# Side-chain replacements in a nanobody against methionine–tRNA ligase

Our target is a bacterial methionine–tRNA ligase: MGSTDADGALLDFERVDVRVGTVARCEAFPEGRYSTHVLWIDLGAELGRMKSLARLVHYGDPSALVGRQVLCLVGLEPRQIGSHTSQVLTLAVPDANGDAVLVVPDPNAAGGDVPAGGRLF

Our starting nanobody, numbered sequentially along the chain: QVQLQESGGGLVQPGGSLRLSCAASGSLGFLILMGWYRQTPGNQRELVATITGGGVKYYADSLKGRFTISRENAENTVYLQMNSLKPEDTAIYYCKYQNRDIHGLFEDYWGQGTQVTVSS

A model of the two together, with the target as the first chain:
């Protein structure tokens, strides 16, 4: 039996604003208690470049992230973390230890990168 | 801030069973993972079993199906049922709680550890 939550789940998903972004700049954040990286992410012409602090223990070389596409939850209240303002949430799924594995557009589809700012559906 | 209360450790004979529990309280956040690690002297903590916020369970291969992790809904309590215990299971068992705030900041919390001793 389908529940009212099944129909409500799609409506809830459609309220969530997740966008594709391209990492323009990435730096290690060694002073962070938990976060390891500061990411500057281009989210397209409408949203522009936004900053995300994240714990990315599997991604030890920050420069290797530059140019890669990621998914970001937007519309959050900014949060001050050390000297940085974190504006968007870089999305991940956990491995067996709970460590983040980035969620990205399929690089083998569409002949390469997708337009920045594209909304998850 | 998260606080963890562990219980259920102790001394048991080989072949016996123990059930560990870990209750999380405080500012819990978005749950990434809860679980159990263990540590023997001179060694790093090793994964025993973890359960993600979505309910996916992971077990160390060395357990050979003897341990079961479960989580109680709404109580933020994780259990480790340990059956067919062997002397090599002797260790300090630590509860782990990992959450994430709305800005992607992960926080790891560890319990104080509970001794499990399997003595022949």
């Amino acid at each position: 039996m389908g529940s009212t939550d099944a129909d409500g789940a799609l409506l809830d998903f459609e309220r969530v604003d997740v966008r594709v972004g391209t990492v323009a700049r990435c730096e290690a954040f060694p002073e962070g208690r938990y976060s390891t990286h500061v990411l500057w992410i281009d989210l397209g012409a409408e949203l522009g470049r936004m900053k995300s602090l994240a714990r990315l223990v599997h991604y030890g070389d920050p420069s290797a992230l530059v140019g890669r596409q990621v998914l970001c939850l937007v519309g959050l209240e900014p949060r001050q973390i050390g000297s940085h303002t974190s504006q968007v949430l870089t999305l991940a799924v956990p491995d067996a230890n709970g460590d983040a594995v980035l969620v990205v557009p399929d690089p083998n589809a569409a002949g390469g990168d997708v337009p920045a700012g594209g909304r998850l559906f | 801030q998260v606080q963890l209360q562990e219980s259920g450790g102790g001394l048991v004979q080989p072949g016996g069973s123990l059930r560990l529990s870990c209750a999380a309280s405080g500012s819990l956040g978005f749950l990434i993972l809860m679980g159990w690690y263990r540590q023997t002297p001179g060694n790093q903590r090793e994964l025993v079993a973890t359960i993600t916020g979505g309910g996916v369970k992971y077990y160390a291969d060395s357990l050979k199906g003897r341990f079961t992790i479960s989580r109680e809904n709404a109580e933020n309590t994780v259990y480790l049922q340990m059956n067919s215990l062997k002397p090599e299971d002797t260790a300090i068992y630590y509860c782990k709680y990992q959450n994430r705030d709305i800005h992607g900041l992960f926080e790891d919390y560890w319990g104080q550890g509970t001794q499990v001793t399997v003595s022949s």

Every structure and outcome here is a computer's prediction of the interface, and none is a laboratory measurement.

Round 1. We put alanine in place of Tyr58, histidine in place of Asp101 and asparagine in place of Asp108. In CDR2, Tyr58 rests on target Asp95 and Ala96. In CDR3, Asp101 grazes target Arg79, and Asp108 pairs with target Arg55. Following these replacements, the complex shows greatly impaired predicted binding. No reliable pose emerges, so we cannot apportion blame. The starting design remains our parent sequence, the best so far.

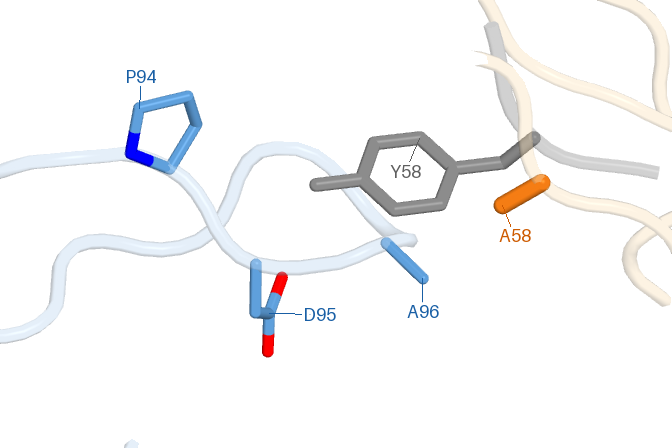
Alanine in place of Tyr58 near target Pro94, Asp95 and Ala96, with the old side chain gray, the new one orange and target residues blue. Each close-up shows one of several predicted models, with close polar atoms joined by dashes; the discussion ignores those that don't recur across predictions.

Round 2. We try tryptophan in place of Gly104, a CDR3 residue that only brushes target Leu89. Predicted affinity scarcely departs from that of the parent sequence, which we keep. The indole reaches target Leu76, Arg79, Ser86 and Val88, but the binder's Asp108 loses its salt bridge to Arg55. Gain and loss may cancel.

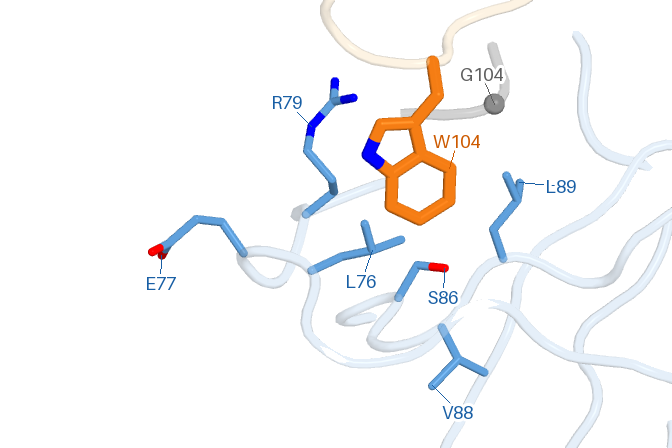
Tryptophan in place of Gly104 among target Leu76, Arg79, Ser86 and Val88, with the old binder laid onto the new pose.

Round 3. We combine threonine in place of Leu33, phenylalanine in place of Ile102 and tryptophan in place of Leu105. In CDR1, Leu33 lies against target Asn97 and Gly98. In CDR3, Ile102 has no lasting contact, while Leu105 meets target Arg79 and Ile81. This combination is notable for sharply impairing predicted binding. Without a credible pose, we cannot single out a cause, and we discard all three.

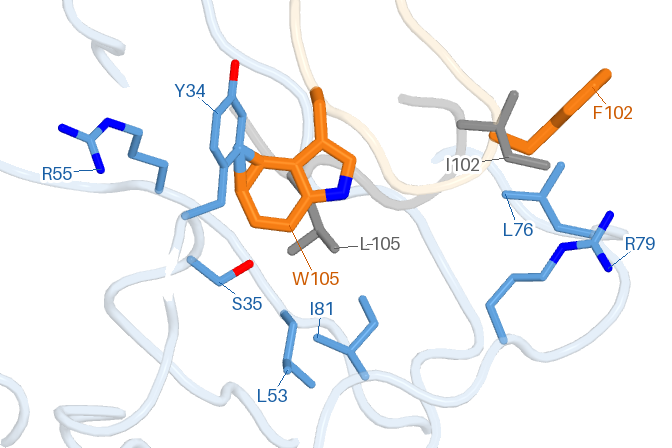
Tryptophan in place of Leu105 and phenylalanine in place of Ile102, with target Tyr34, Arg79 and Ile81.

Round 4. Now we put histidine alone in place of Leu33, the binder's contact with target Asn97 and Gly98. Should we adopt it, the target is expected to be held far more weakly, so leucine stays. One replacement is enough to leave the pose uncertain. A rigid, polar ring probably fits poorly where leucine lies against this turn in the target.

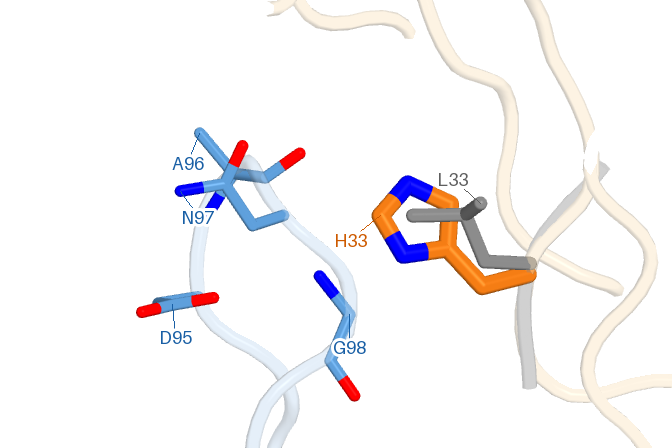
Histidine in place of Leu33, beside target Asp95 through Gly98.

Round 5. We try phenylalanine in place of His103, which leans from CDR3 onto Arg79 in a target strand. When we check predicted affinity, it is up, and this becomes the parent sequence. Phenylalanine touches the same arginine. A less polar side chain plausibly sits better along arginine's hydrocarbon stem.

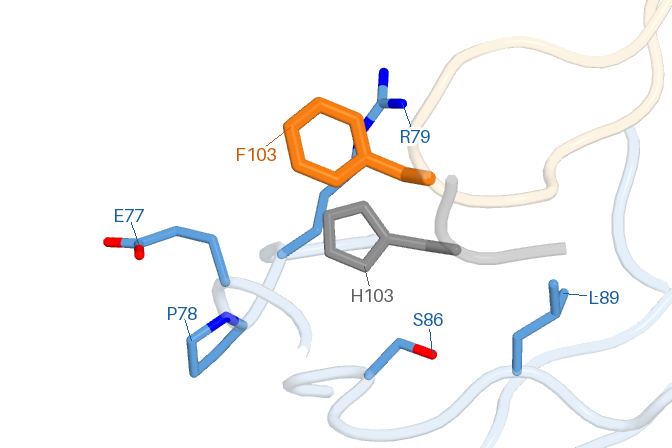
Phenylalanine in place of His103, near target Glu77, Pro78 and Arg79.

Round 6. We put aspartate in place of Tyr58, leucine in place of Phe106 and proline in place of Asp108. Tyr58 covers target Asp95 and Ala96, while the other two meet target Arg55, through packing and charge respectively. Think of this set as a major downgrade to predicted binding, and one we leave behind. The pose is unresolved. Repulsion from Asp95 and the loss of the salt bridge are both possible causes.

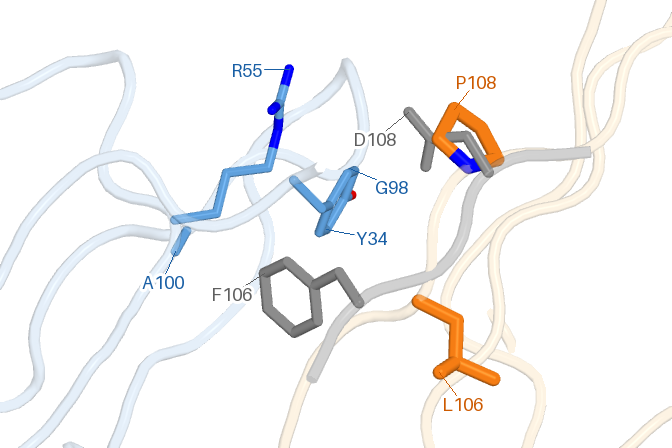
Leucine in place of Phe106 and proline in place of Asp108, near target Tyr34 and Arg55.

Round 7. We put aspartate in place of Ile102, which has no persistent contact with the target. Following this replacement, the complex shows impaired predicted binding, so we retain isoleucine. Aspartate makes no lasting contact either, and the contacts leave this result unexplained.

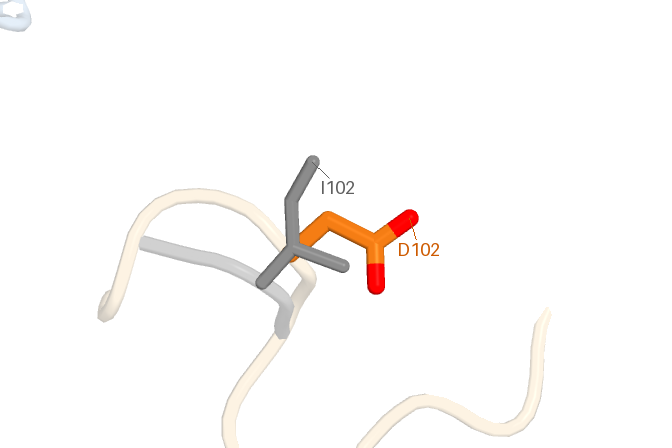
Aspartate in place of Ile102, with no target residue close enough to be drawn.

Round 8. We try aspartate in place of Leu105, which nestles against target Arg79 and Ile81. Predicted affinity declines from that of the parent sequence, and we keep leucine. Aspartate forms a salt bridge with Arg79 but gives up Ile81. A charged group is costly to strip of water, and the new pairing apparently cannot make up for the lost hydrophobic packing.

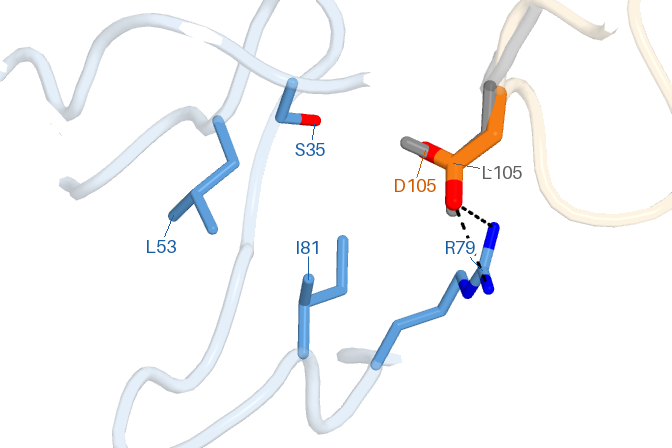
Aspartate in place of Leu105, near target Arg79 and Ile81.

Round 9. We put asparagine alone in place of Asp108, the salt-bridge partner of target Arg55. This replacement deserves a look because it impairs predicted binding while hardly changing the side chain's shape. Asparagine holds no lasting contact, and the binder's Leu105 also slips off target Arg79. The negative charge seems to help anchor CDR3, so aspartate stays.

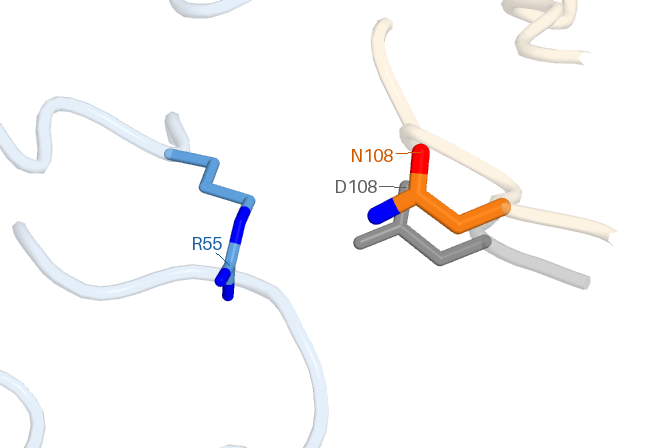
Asparagine in place of Asp108, with target Arg55.

Round 10. We try histidine in place of Leu105, again altering the contact with target Arg79 and Ile81. Should we adopt it, the modelled grip on the target would be weaker, so we do not. Histidine leaves both partners and settles on target Tyr34. Taken with the aspartate result, this suggests that the position prefers a nonpolar side chain able to reach Ile81.

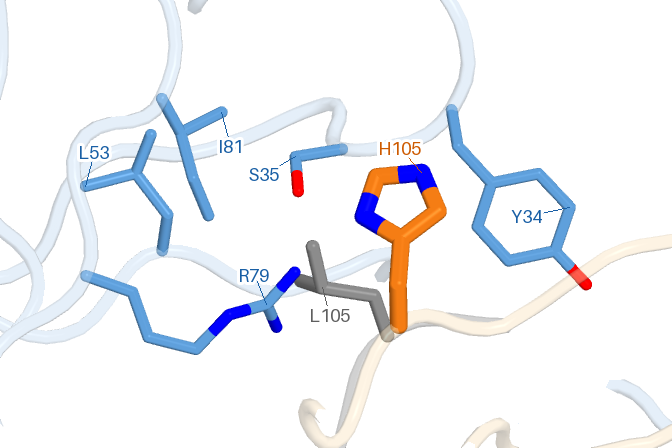
Histidine in place of Leu105, near target Tyr34, Arg79 and Ile81.

Round 11. We combine phenylalanine in place of Tyr58, histidine in place of Gln98 and isoleucine in place of Arg100. Tyr58 lies on target Asp95 and Ala96. In CDR3, Gln98 touches target Gly98 and hydrogen-bonds to its backbone, while Arg100 skims target Leu89. On checking, predicted affinity is far down, and the parent sequence stands. No dependable pose appears. Losing the hydrogen bond could contribute, but we have not tested that separately.

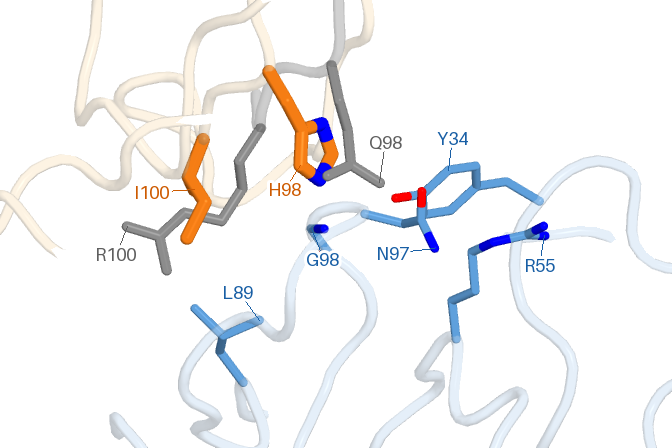
Histidine in place of Gln98 and isoleucine in place of Arg100, with target Leu89, Asn97 and Gly98.

Round 12. Within CDR3, we put glutamate in place of Asn99, tryptophan in place of Gly104 and proline in place of Phe106. Asn99 has no regular partner, Gly104 just reaches target Leu89, and Phe106 rests on target Arg55. Think of these as an upgrade to predicted binding, and all three enter the parent sequence. Trp104 spreads over target Leu76, Glu77, Arg79 and Ser86 through Leu89. Pro106 stays on Arg55, while Glu99 makes no lasting contact. Binder residues Ile102, Phe103 and Leu105 gain, respectively, a backbone hydrogen bond to target Arg79, contact with Ile81 and contact with Ala54. The binder's Asp101 loses a salt bridge to Arg79, and Leu105 leaves that arginine too. Tryptophan alone was about neutral in an earlier parent sequence, but this time Asp108 keeps its salt bridge. Proline may shape the loop to allow both, although credit belongs to the set.

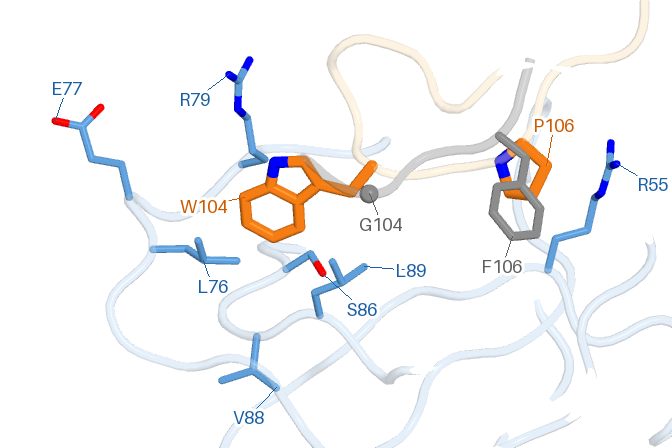
Tryptophan in place of Gly104 and proline in place of Phe106, with target Arg55, Leu76, Arg79, Val88 and Leu89.

Round 13. We put lysine in place of Leu33, leucine in place of Tyr58 and tyrosine in place of Ile102. Leu33 meets target Asn97 and Gly98, Tyr58 meets Asp95 and Ala96, and Ile102 has its backbone bond to Arg79. Following these replacements, predicted binding is severely impaired, and we keep none. There is no trustworthy pose. Given the histidine result, position 33 is a suspect, though the others may contribute.

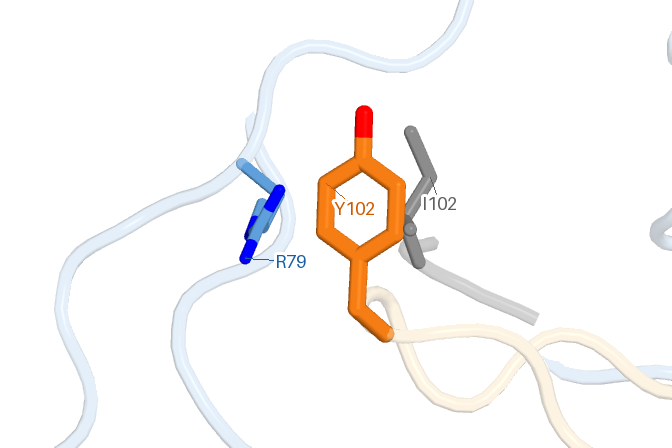
Tyrosine in place of Ile102 near target Arg79, with the variant laid onto the earlier design's pose.

Round 14. We combine alanine in place of Thr50, phenylalanine in place of Leu105 and glycine in place of Asp108. In CDR2, Thr50 hydrogen-bonds to the backbone of target Ala96. Leu105 now touches target Tyr34, Ser35 and Ala54, and Asp108 pairs with Arg55. Predicted affinity falls far below that of the parent sequence, which we retain. The binder finds no convincing pose. Removing two polar anchors is a plausible reason, but the larger ring could also interfere.

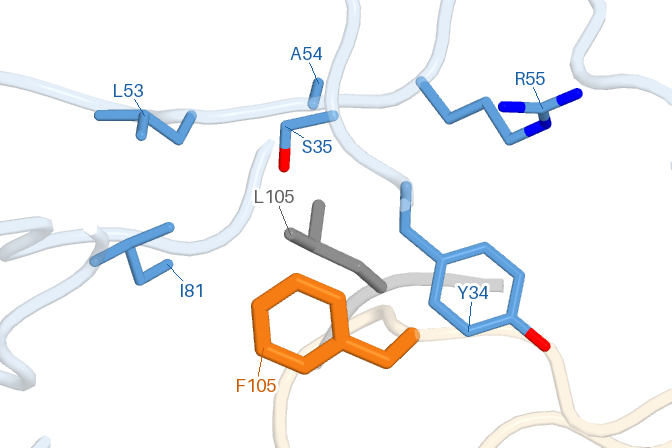
Phenylalanine in place of Leu105, near target Tyr34, Ser35, Ala54 and Arg55.

Round 15. We try leucine in place of Phe103, which now rests on target Ile81. This replacement merits attention because it improves predicted binding, and we carry it forward. Leucine touches both Arg79 and Ile81. Together with the earlier move away from histidine, this suggests that nonpolar character matters more than a ring, and that leucine fits the remodelled loop better.

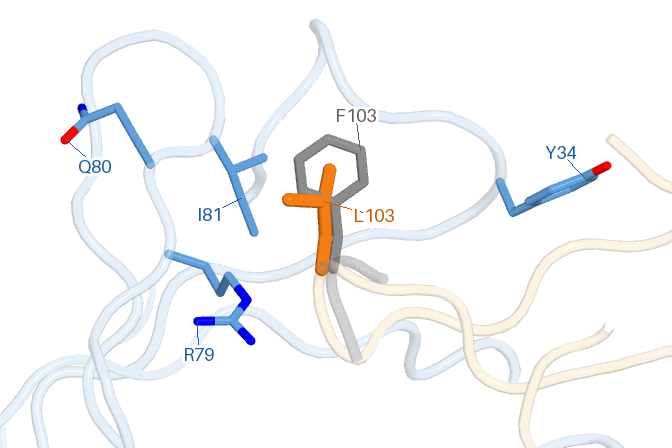
Leucine in place of Phe103, beside target Arg79, Gln80 and Ile81.

That gives us the best design overall: QVQLQESGGGLVQPGGSLRLSCAASGSLGFLILMGWYRQTPGNQRELVATITGGGVKYYADSLKGRFTISRENAENTVYLQMNSLKPEDTAIYYCKYQERDILWLPEDYWGQGTQVTVSS

It carries Glu99, Leu103, Trp104 and Pro106, all in CDR3. Its interface is modelled with confidence, and its predicted binding is far better than at the start.

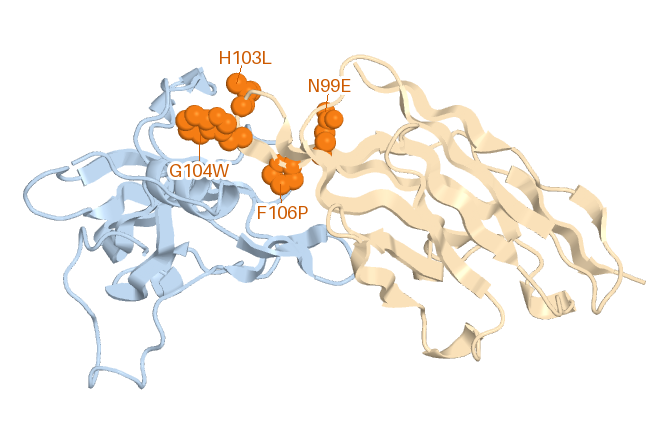
The whole final complex, with the target pale blue, the binder pale orange and the side chains that differ from the start as orange spheres.

So what does this target want? Along its stretch from Pro94 to Gly98, the predictions favor keeping the binder's original contacts. Ile32, Leu33, Leu47, Thr52, Tyr58 and Gln98 provide packing, while Tyr37, Thr50 and Lys96 provide hydrogen bonds. Of these, only Leu33 was replaced alone, so the case for the others is less direct.

Around target Arg79 and Ile81, the predictions favor leucines at binder positions 103 and 105, with isoleucine retained at 102. Tryptophan at 104 covers the neighboring target loops, and is favored in company with Glu99 and Pro106. Acidic side chains meet two other target arginines: Asp108 pairs with Arg55, and Glu107, never varied, pairs with Arg33.

The predictions argue against histidine at binder position 33, aspartate at 102, aspartate or histidine at 105, and removing the charge at 108. They favor preserving the salt bridge to Arg55, but not trading hydrophobic packing for a new one to Arg79.